# A nanobody against the helical face of a MarR family regulator

A helical surface that mixes greasy, polar and charged side chains poses an awkward chemical problem. A binder has to cover the hydrophobic groups while giving the polar ones partners to replace the water they lose. Here the surface belonged to a MarR family DNA-binding transcriptional regulator from Negativicutes, and the binder was a nanobody. All structures were predicted, and every verdict on binding came from scoring those models rather than from measurement.

Target sequence, possibly one domain of the protein: MEKTDTVVHQLYQTTRIITKEINRLLEQYELHSSEWTVIASIKEKGVVSQIVLAEHLNIEPSAISKSLISLEKKGLIQREEGLDKREKRVSLTEKAMGLYPTWEHIVKQHRNQLLQGVSAEKLDDLFLTLKTIFFNAQNITKS

Starting nanobody: EVQLVESGGGVVQPGGSLRLSCVASRITVSKEIMAWYRQTPGNQRDWLATILPKGNTVYADSVKGRFTVSRDNAKNTVYLQMNSLRPEDTALYYCRDLDKLYWGQGTLVTVSS

Backbone model:
């Protein structure tokens, strides 16, 4: 088994374990990790289109639509019409804004635990390596 | 209509303690996500702590270790125990029901020598 296969396999395993734990931590709020990712992006951007969310998160439009429908049913996002009715814009509801500090604290504590023993230099190197792999993957898809 | 009535505020010296109460009507506090906030003049209300229906609690970094949220289900009351108070804790303190989005009217805490 080549080292390149081992590294890619480890990346998938690491991502799956992280996602599983975030789902467990947010379960008491009936919130899935994919929904948290969408909420955090909306919080950062404010009123934002579904298209911008899909591009920012590198998620298929259908997956974003599914998450937004679920979040709307939970009363966590609200839809706002822009000048172009096909550009569906969303924002966080007052309920979501009130809960956000609680969710953010939980996720931040988990992140701190994940990164114990990893130096700032190793984090920088890891980020650049992951970013390189990310861009290579995008270029393969476009070709 | 839901009512949340905070009490227990007052004047206290630095290093002192206070316990705030939030008595609720027309909701059951043990079935709601309840939170405490505070507001200084000219600023937004800042989140301090949340207590979930199952009893789990979460605190903002600024108060963690000094403040404790709890509740008494028989009295339908949520508490905020504030220890090691500092002048910067001077604020109007609010109880909030995050499920029904109701605020209390607030209780004033003044920390000064």
């Amino acid at each position: 088994m080549e080292k390149t296969d081992t590294v890619v396999h480890q990346l998938y395993q690491t991502t799956r374990i992280i996602t599983k734990e975030i789902n467990r931590l947010l379960e008491q709020y009936e919130l899935h990790s994919s929904e948290w990712t969408v909420i955090a992006s909306i919080k950062e951007k404010g009123v934002v289109s579904q298209i911008v969310l899909a591009e920012h998160l590198n998620i298929e439009p259908s997956a974003i639509s599914k998450s937004l429908i679920s979040l709307e049913k939970k009363g966590l996002i609200q839809r706002e019409e822009g000048l172009d009715k096909r550009e569906k814009r969303v924002s966080l509801t007052e309920k979501a804004m009130g809960l956000y500090p609680t969710w953010e604290h939980i996720v931040k504590q988990h992140r701190n635990q994940l990164l114990q023993g990893v130096s700032a230099e190793k984090l920088d190197d890891l980020f650049l390596t992951l970013k390189t792999i990310f861009f290579n993957a995008q270029n393969i898809t476009k070709s | 209509e839901v009512q949340l009535v905070e009490s227990g505020g007052g004047v206290v010296q630095p290093g002192g303690s206070l316990r705030l109460s939030c008595v609720a009507s027309r909701i059951t506090v043990s079935k709601e996500i309840m939170a405490w906030y505070r507001q200084t003049p000219g600023n937004q209300r800042d989140w301090l702590a949340t207590i979930l229906p199952k009893g789990n609690t979460v605190y903002a970094d600024s108060v963690k270790g000094r403040f404790t949220v709890s509740r008494d289900n028989a009295k339908n009351t949520v508490y905020l125990q504030m220890n090691s108070l500092r002048p910067e804790d001077t604020a109007l303190y609010y109880c909030r029901d995050l499920d029904k989005l109701y605020w209390g009217q607030g209780t004033l805490v003044t920390v000064s020598s």

Residues are numbered sequentially along each chain, not by an antibody scheme. In the starting model, the nanobody's CDR2 loop lay against target Gln28, Tyr29, Thr102 and His105. In CDR3, Arg96 and Asp99 formed salt bridges with target Glu94 and Lys95, respectively. Framework Tyr37 hydrogen-bonded to the backbone of target Gly98, and framework Trp47 rested on target Pro101 and Thr102. Every swap below was made in the nanobody, on the best design so far, called the current lead.

## The CDR2 and CDR3 contacts

The first mutant combined L52E and L98I. Leu52 in CDR2 had touched target Gln28 and Tyr29, while Leu98 in CDR3 lay against target Gly98. It came out behind the starting design in the prediction. No reliable pose emerged, so there were no new contacts to read. A carboxylate may have been costly beside the tyrosine ring, though the altered branching at 98 could also have mattered.

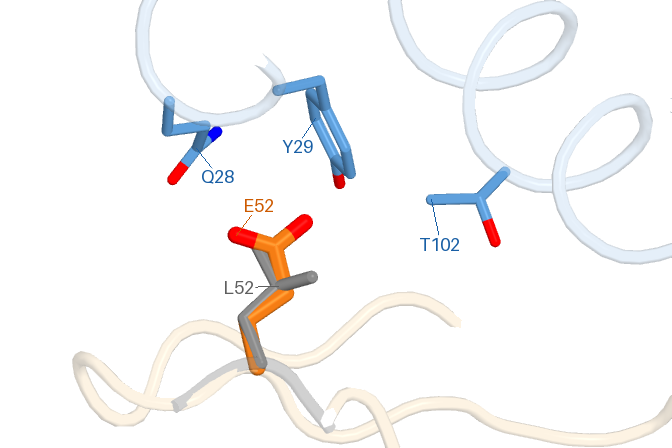
L52E overlaid on the starting pose near target Gln28, Tyr29 and Thr102, with the old side chain gray, the new one orange and target residues blue. Only one of the repeated predictions is pictured each time, with dashes for its possible hydrogen bonds; the text goes by what most predictions agree on, which may be fewer bonds.

L98Q and L101R changed the CDR3 leucines that contacted target Gly98 and target Glu94 and Lys95, respectively. Predicted binding was reduced, and the model settled on no dependable arrangement. Both swaps put polar groups in place of hydrocarbon, and the arginine may also have been repelled by target Lys95.

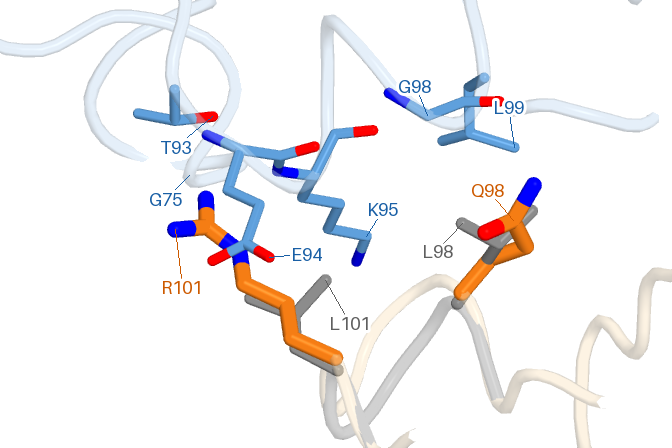
L98Q and L101R overlaid on the starting pose near target Glu94, Lys95, Gly98 and Leu99.

L52F came with N56H, both in CDR2. Leu52 had leaned on target Gln28 and Tyr29, and Asn56 had hydrogen-bonded to that glutamine. The modelled interface improved greatly, and this mutant became the current lead. Phe52 spanned target Tyr29, Leu99 and Thr102, while His56 lay against target Gln28 and Tyr29. Elsewhere, the binder's Trp47 gained a hydrogen bond to target Thr102 and its Leu98 reached target Leu99. The phenyl ring plausibly covered a hydrophobic patch that leucine had only edged, but its contribution could not be separated from the histidine's.

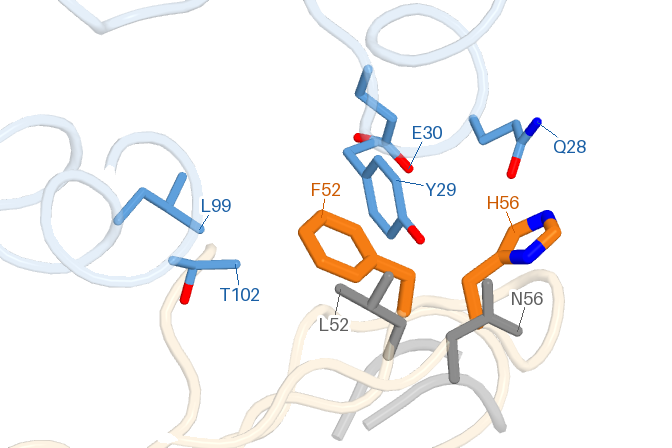
L52F and N56H beside target Gln28, Tyr29, Leu99 and Thr102.

In CDR3, L98V and L101Q replaced the leucine now touching target Gly98 and Leu99 and the one beside target Glu94 and Lys95. The mutant scored far below the current lead and had no trustworthy pose. Valine's shorter reach and glutamine's polar tip may each have weakened the nonpolar contact.

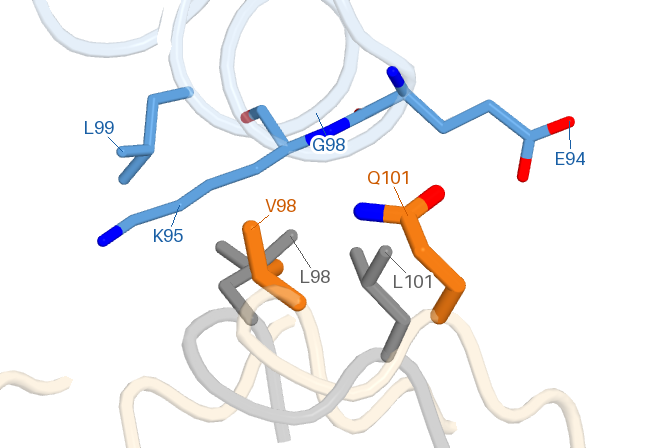
L98V and L101Q near target Glu94, Lys95, Gly98 and Leu99.

F52L was paired with L101G. Phe52 had covered target Tyr29, Leu99 and Thr102, and Leu101 had rested along target Glu94 and Lys95. The pair was predicted to diminish binding sharply. The binder's placement became uncertain, perhaps because hydrophobic surface had been removed from both loops at once.

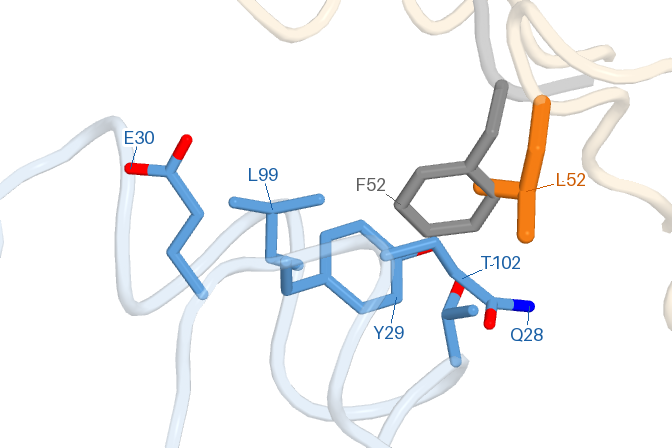
F52L near target Tyr29, Leu99 and Thr102.

## CDR2 around target Tyr29

G55A and H56P altered neighbouring CDR2 residues. Gly55 had made no consistent contact, whereas His56 had touched target Gln28 and Tyr29. This mutant came out ahead in the prediction and took over as the current lead, retaining Phe52. Ala55 now nestled against target Gln28 and Tyr29, and the backbone of Pro56 hydrogen-bonded to that tyrosine. Proline has no backbone NH, so its carbonyl was presumably the acceptor. Both residues restrict backbone motion, and together they may have held the loop in a shape suited to the target.

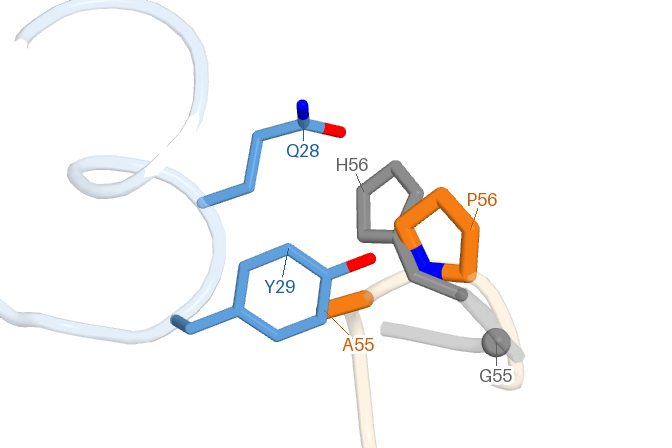
G55A and H56P beside target Gln28 and Tyr29.

T50L and F52L changed the earlier part of CDR2. Thr50 had both touched and hydrogen-bonded to target Thr102, next to the contact that Phe52 made with target Tyr29, Leu99 and Thr102. The modelled interface deteriorated badly, leaving no credible pose. Leucine at 50 could not supply a side-chain hydrogen bond, and leucine at 52 offered less surface than the ring, so either could have contributed.

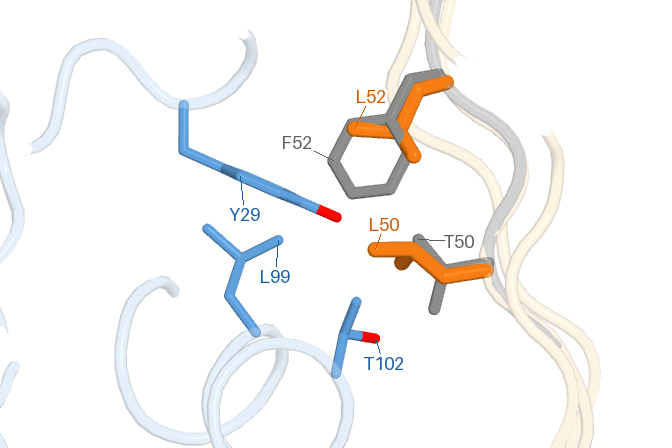
T50L and F52L near target Tyr29, Leu99 and Thr102.

A55G and P56N restored the starting residues where alanine had touched target Gln28 and Tyr29 and proline had bonded to the tyrosine. Predicted binding fell relative to the current lead. Gly55 had no lasting contact, and Asn56 only grazed those target residues. This was consistent with a more flexible loop sitting less snugly, even with Phe52 in place.

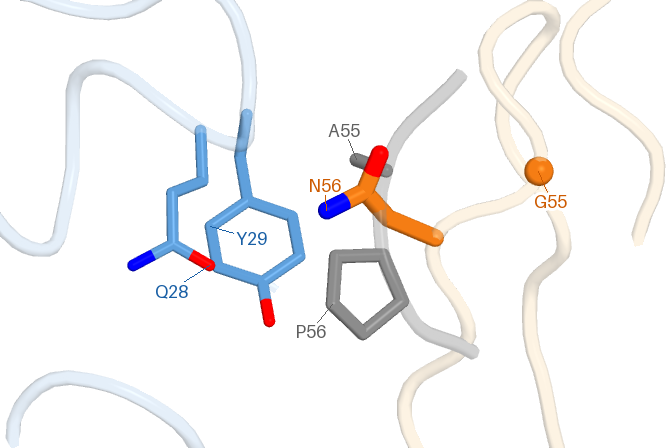
A55G and P56N beside target Gln28 and Tyr29.

Another mutant joined F52L to P56T, exchanging the ring over target Tyr29, Leu99 and Thr102 and the proline bonded to target Tyr29. It finished far behind in the prediction, without a well-defined binding mode. Losing aromatic coverage and loop rigidity together was a plausible cause.

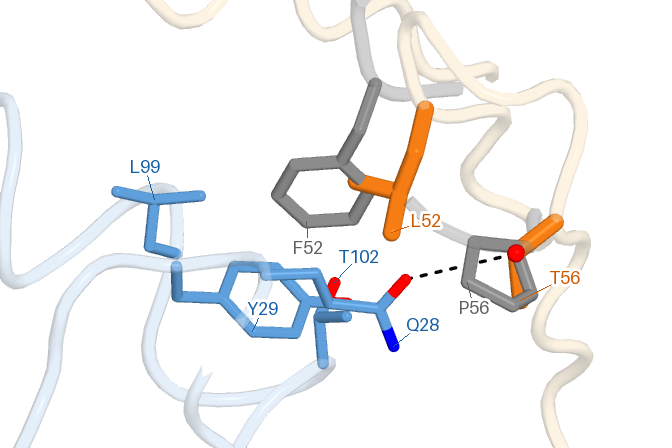
F52L and P56T near target Gln28, Tyr29, Leu99 and Thr102.

## The surface around target Gly98 and Thr102

T50H and L101R replaced the CDR2 threonine bonded to target Thr102 and the CDR3 leucine alongside target Glu94 and Lys95. Predicted binding was greatly reduced. His50 still hydrogen-bonded to target Thr102, and it also touched target Leu99 and bonded to the backbone of target Gly98. However, the binder's Tyr37 lost its own bond to that backbone, and its Trp47 lost contact with target Thr102 and His105. Arg101 touched only target Glu94. The larger histidine may have made its contacts at the framework's expense, although the arginine could have shared the blame.

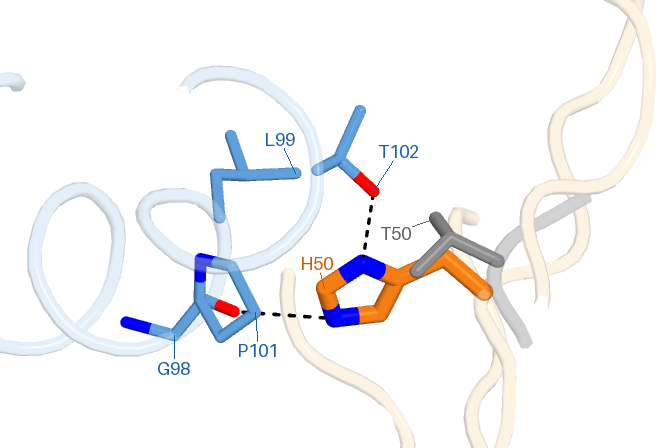
T50H among target Gly98, Leu99, Pro101 and Thr102.

T50N was tried with L98Y, at the threonine that bonded to target Thr102 and the leucine that covered target Gly98 and Leu99. The mutant scored below the current lead. Asn50 kept the bond to target Thr102, Tyr98 kept the leucine's contacts, and both hydrogen-bonded to the backbone of target Gly98. The binder's Arg96 also gained close contact with target Glu94. Yet Tyr37 and Trp47 lost the same interactions as in the preceding mutant, suggesting that the new hydrogen bonds had displaced useful framework contacts.

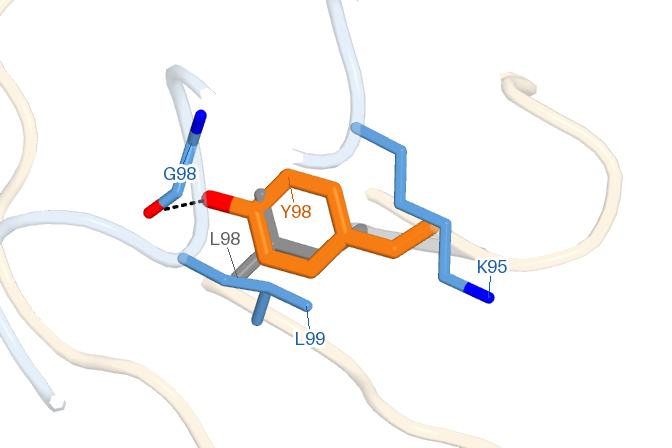
L98Y beside target Lys95, Gly98 and Leu99.

## The CDR2 loop and its flanking contacts

F52L and P56N brought back the starting residues at the ring contacting target Tyr29, Leu99 and Thr102 and at the proline bonded to target Tyr29. The modelled interface deteriorated markedly. Leu52 returned to target Gln28 and Tyr29, Asn56 bonded to the glutamine again, and the binder's Ala55 slipped off the tyrosine. P56N had cost less when paired with A55G, which hinted that the ring's reach to target Leu99 and Thr102 was especially valuable.

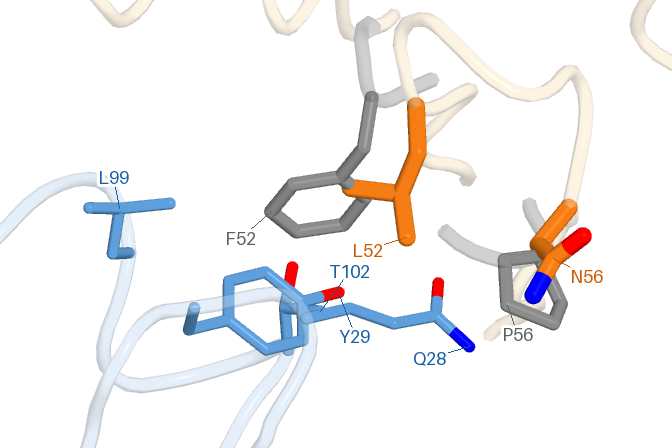
F52L and P56N near target Gln28, Tyr29, Leu99 and Thr102.

A55G and P56T removed the methyl group against target Gln28 and Tyr29 and the proline whose backbone bonded to the tyrosine. These swaps were predicted to diminish binding. Gly55 made no stable contact, and Thr56 touched target Tyr29 without the hydrogen bond. The setback was milder than when P56T had accompanied F52L, again pointing indirectly to Phe52.

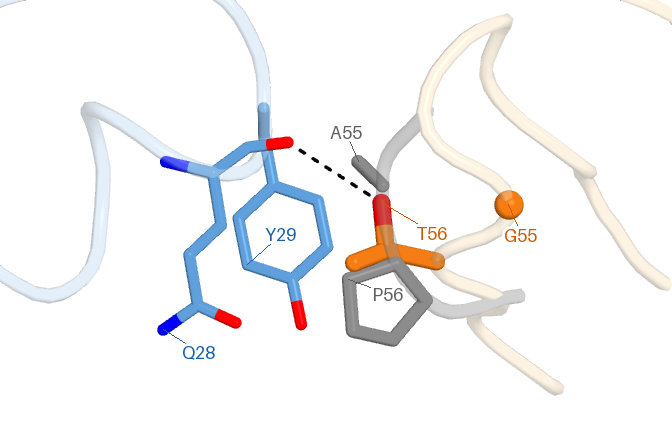
A55G and P56T beside target Gln28 and Tyr29.

T50R and Y59Q changed the threonine bonded to target Thr102 and a CDR2 tyrosine whose backbone hydrogen-bonded to target His105. The mutant came out far behind in the prediction, and no convincing complex formed. A long, charged arginine may have been hard to fit where threonine had sat. Glutamine could in principle have kept the backbone bond, so its role remained unclear.

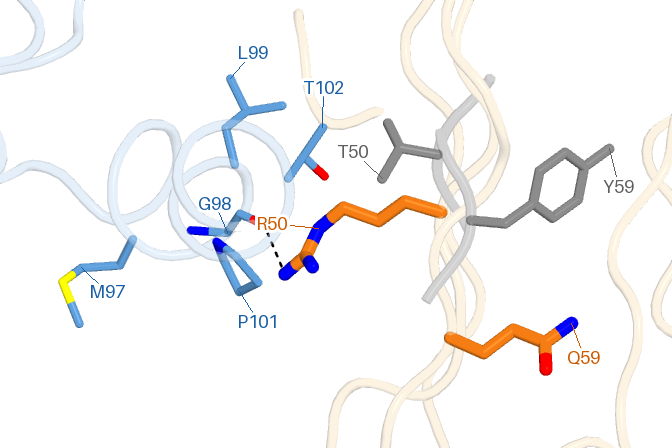
T50R and Y59Q, shown with target Gly98, Leu99, Pro101 and Thr102.

P56N and L101G exchanged the proline bonded to target Tyr29 and the leucine against target Glu94 and Lys95. Predicted binding was reduced. Asn56 touched the tyrosine and hydrogen-bonded to the backbone of target Gln28, but the binder's Ala55 lost its contact with the tyrosine. Gly101 had no persistent partner. The new hydrogen bond apparently did not make up for the contacts lost in both loops.

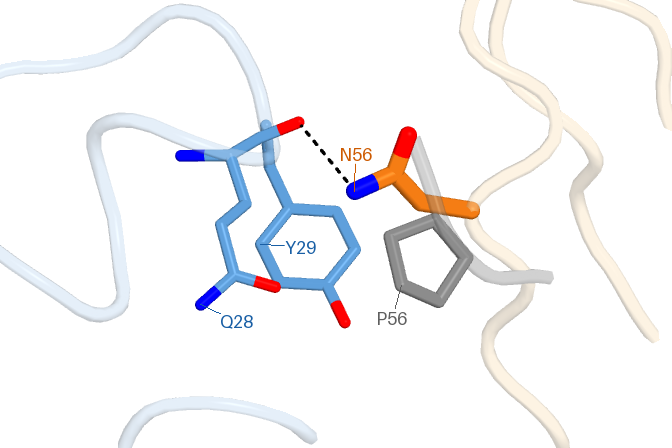
P56N beside target Gln28 and Tyr29.

I33L in CDR1 accompanied L98N in CDR3. Ile33 had touched target Leu99, and Leu98 had touched target Gly98 and Leu99. The mutant scored far below the current lead, with no reliable placement on the target. Changing the shape of one side chain and making the other polar may have spoiled the hydrophobic cover over target Leu99.

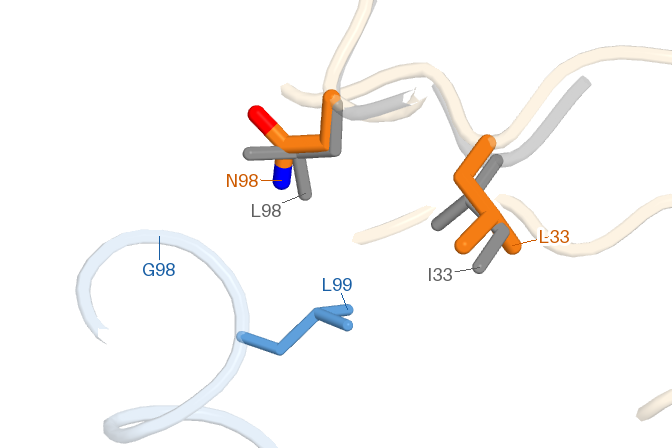
I33L and L98N near target Gly98 and Leu99.

## The whole interface

The best design overall was the lead carrying L52F, G55A and N56P, the last reached by way of histidine. It scored far above the starting nanobody, and its interface was predicted with confidence.

Final nanobody: EVQLVESGGGVVQPGGSLRLSCVASRITVSKEIMAWYRQTPGNQRDWLATIFPKAPTVYADSVKGRFTVSRDNAKNTVYLQMNSLRPEDTALYYCRDLDKLYWGQGTLVTVSS

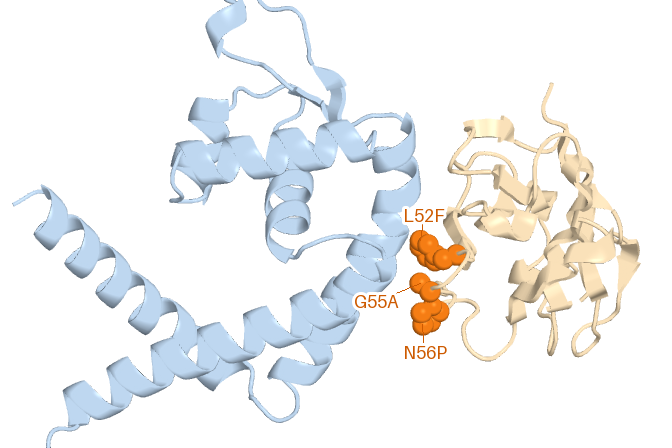
The final complex, with the target pale blue, the binder pale orange and the side chains that differ from the start as orange spheres.

The predictions favored hydrophobic cover over target Tyr29, Leu99 and Thr102, with an aromatic ring at binder position 52 and Ile33 and Leu98 sharing the contact with target Leu99. Beside target Gln28 and Tyr29, they favored the compact, conformationally restricted Ala55 and Pro56. At binder position 50 they favored a small polar threonine, which bonded to target Thr102 and apparently left room for framework Tyr37 and Trp47. At binder position 101 they favored leucine, probably lying along the hydrocarbon stems of target Glu94 and Lys95.

The binder's Arg96 and Asp99 paired with the charges of those two target residues. Its Val58 touched target Tyr29, Thr102, His105 and Ile106, its Tyr59 backbone bonded to target His105, and its Asp61 bonded to target Gln109. Of these, only Tyr59 was ever varied, so their importance was inferred mainly from the model.

Because swaps always came in pairs, these preferences were patterns and not isolated effects. The predictions argued against leucine or glutamate at binder position 52, a more flexible loop at 55 and 56, larger side chains at 50, and the replacements tried for the leucines at 98 and 101. They also argued against adding hydrogen bonds at the cost of existing framework contacts.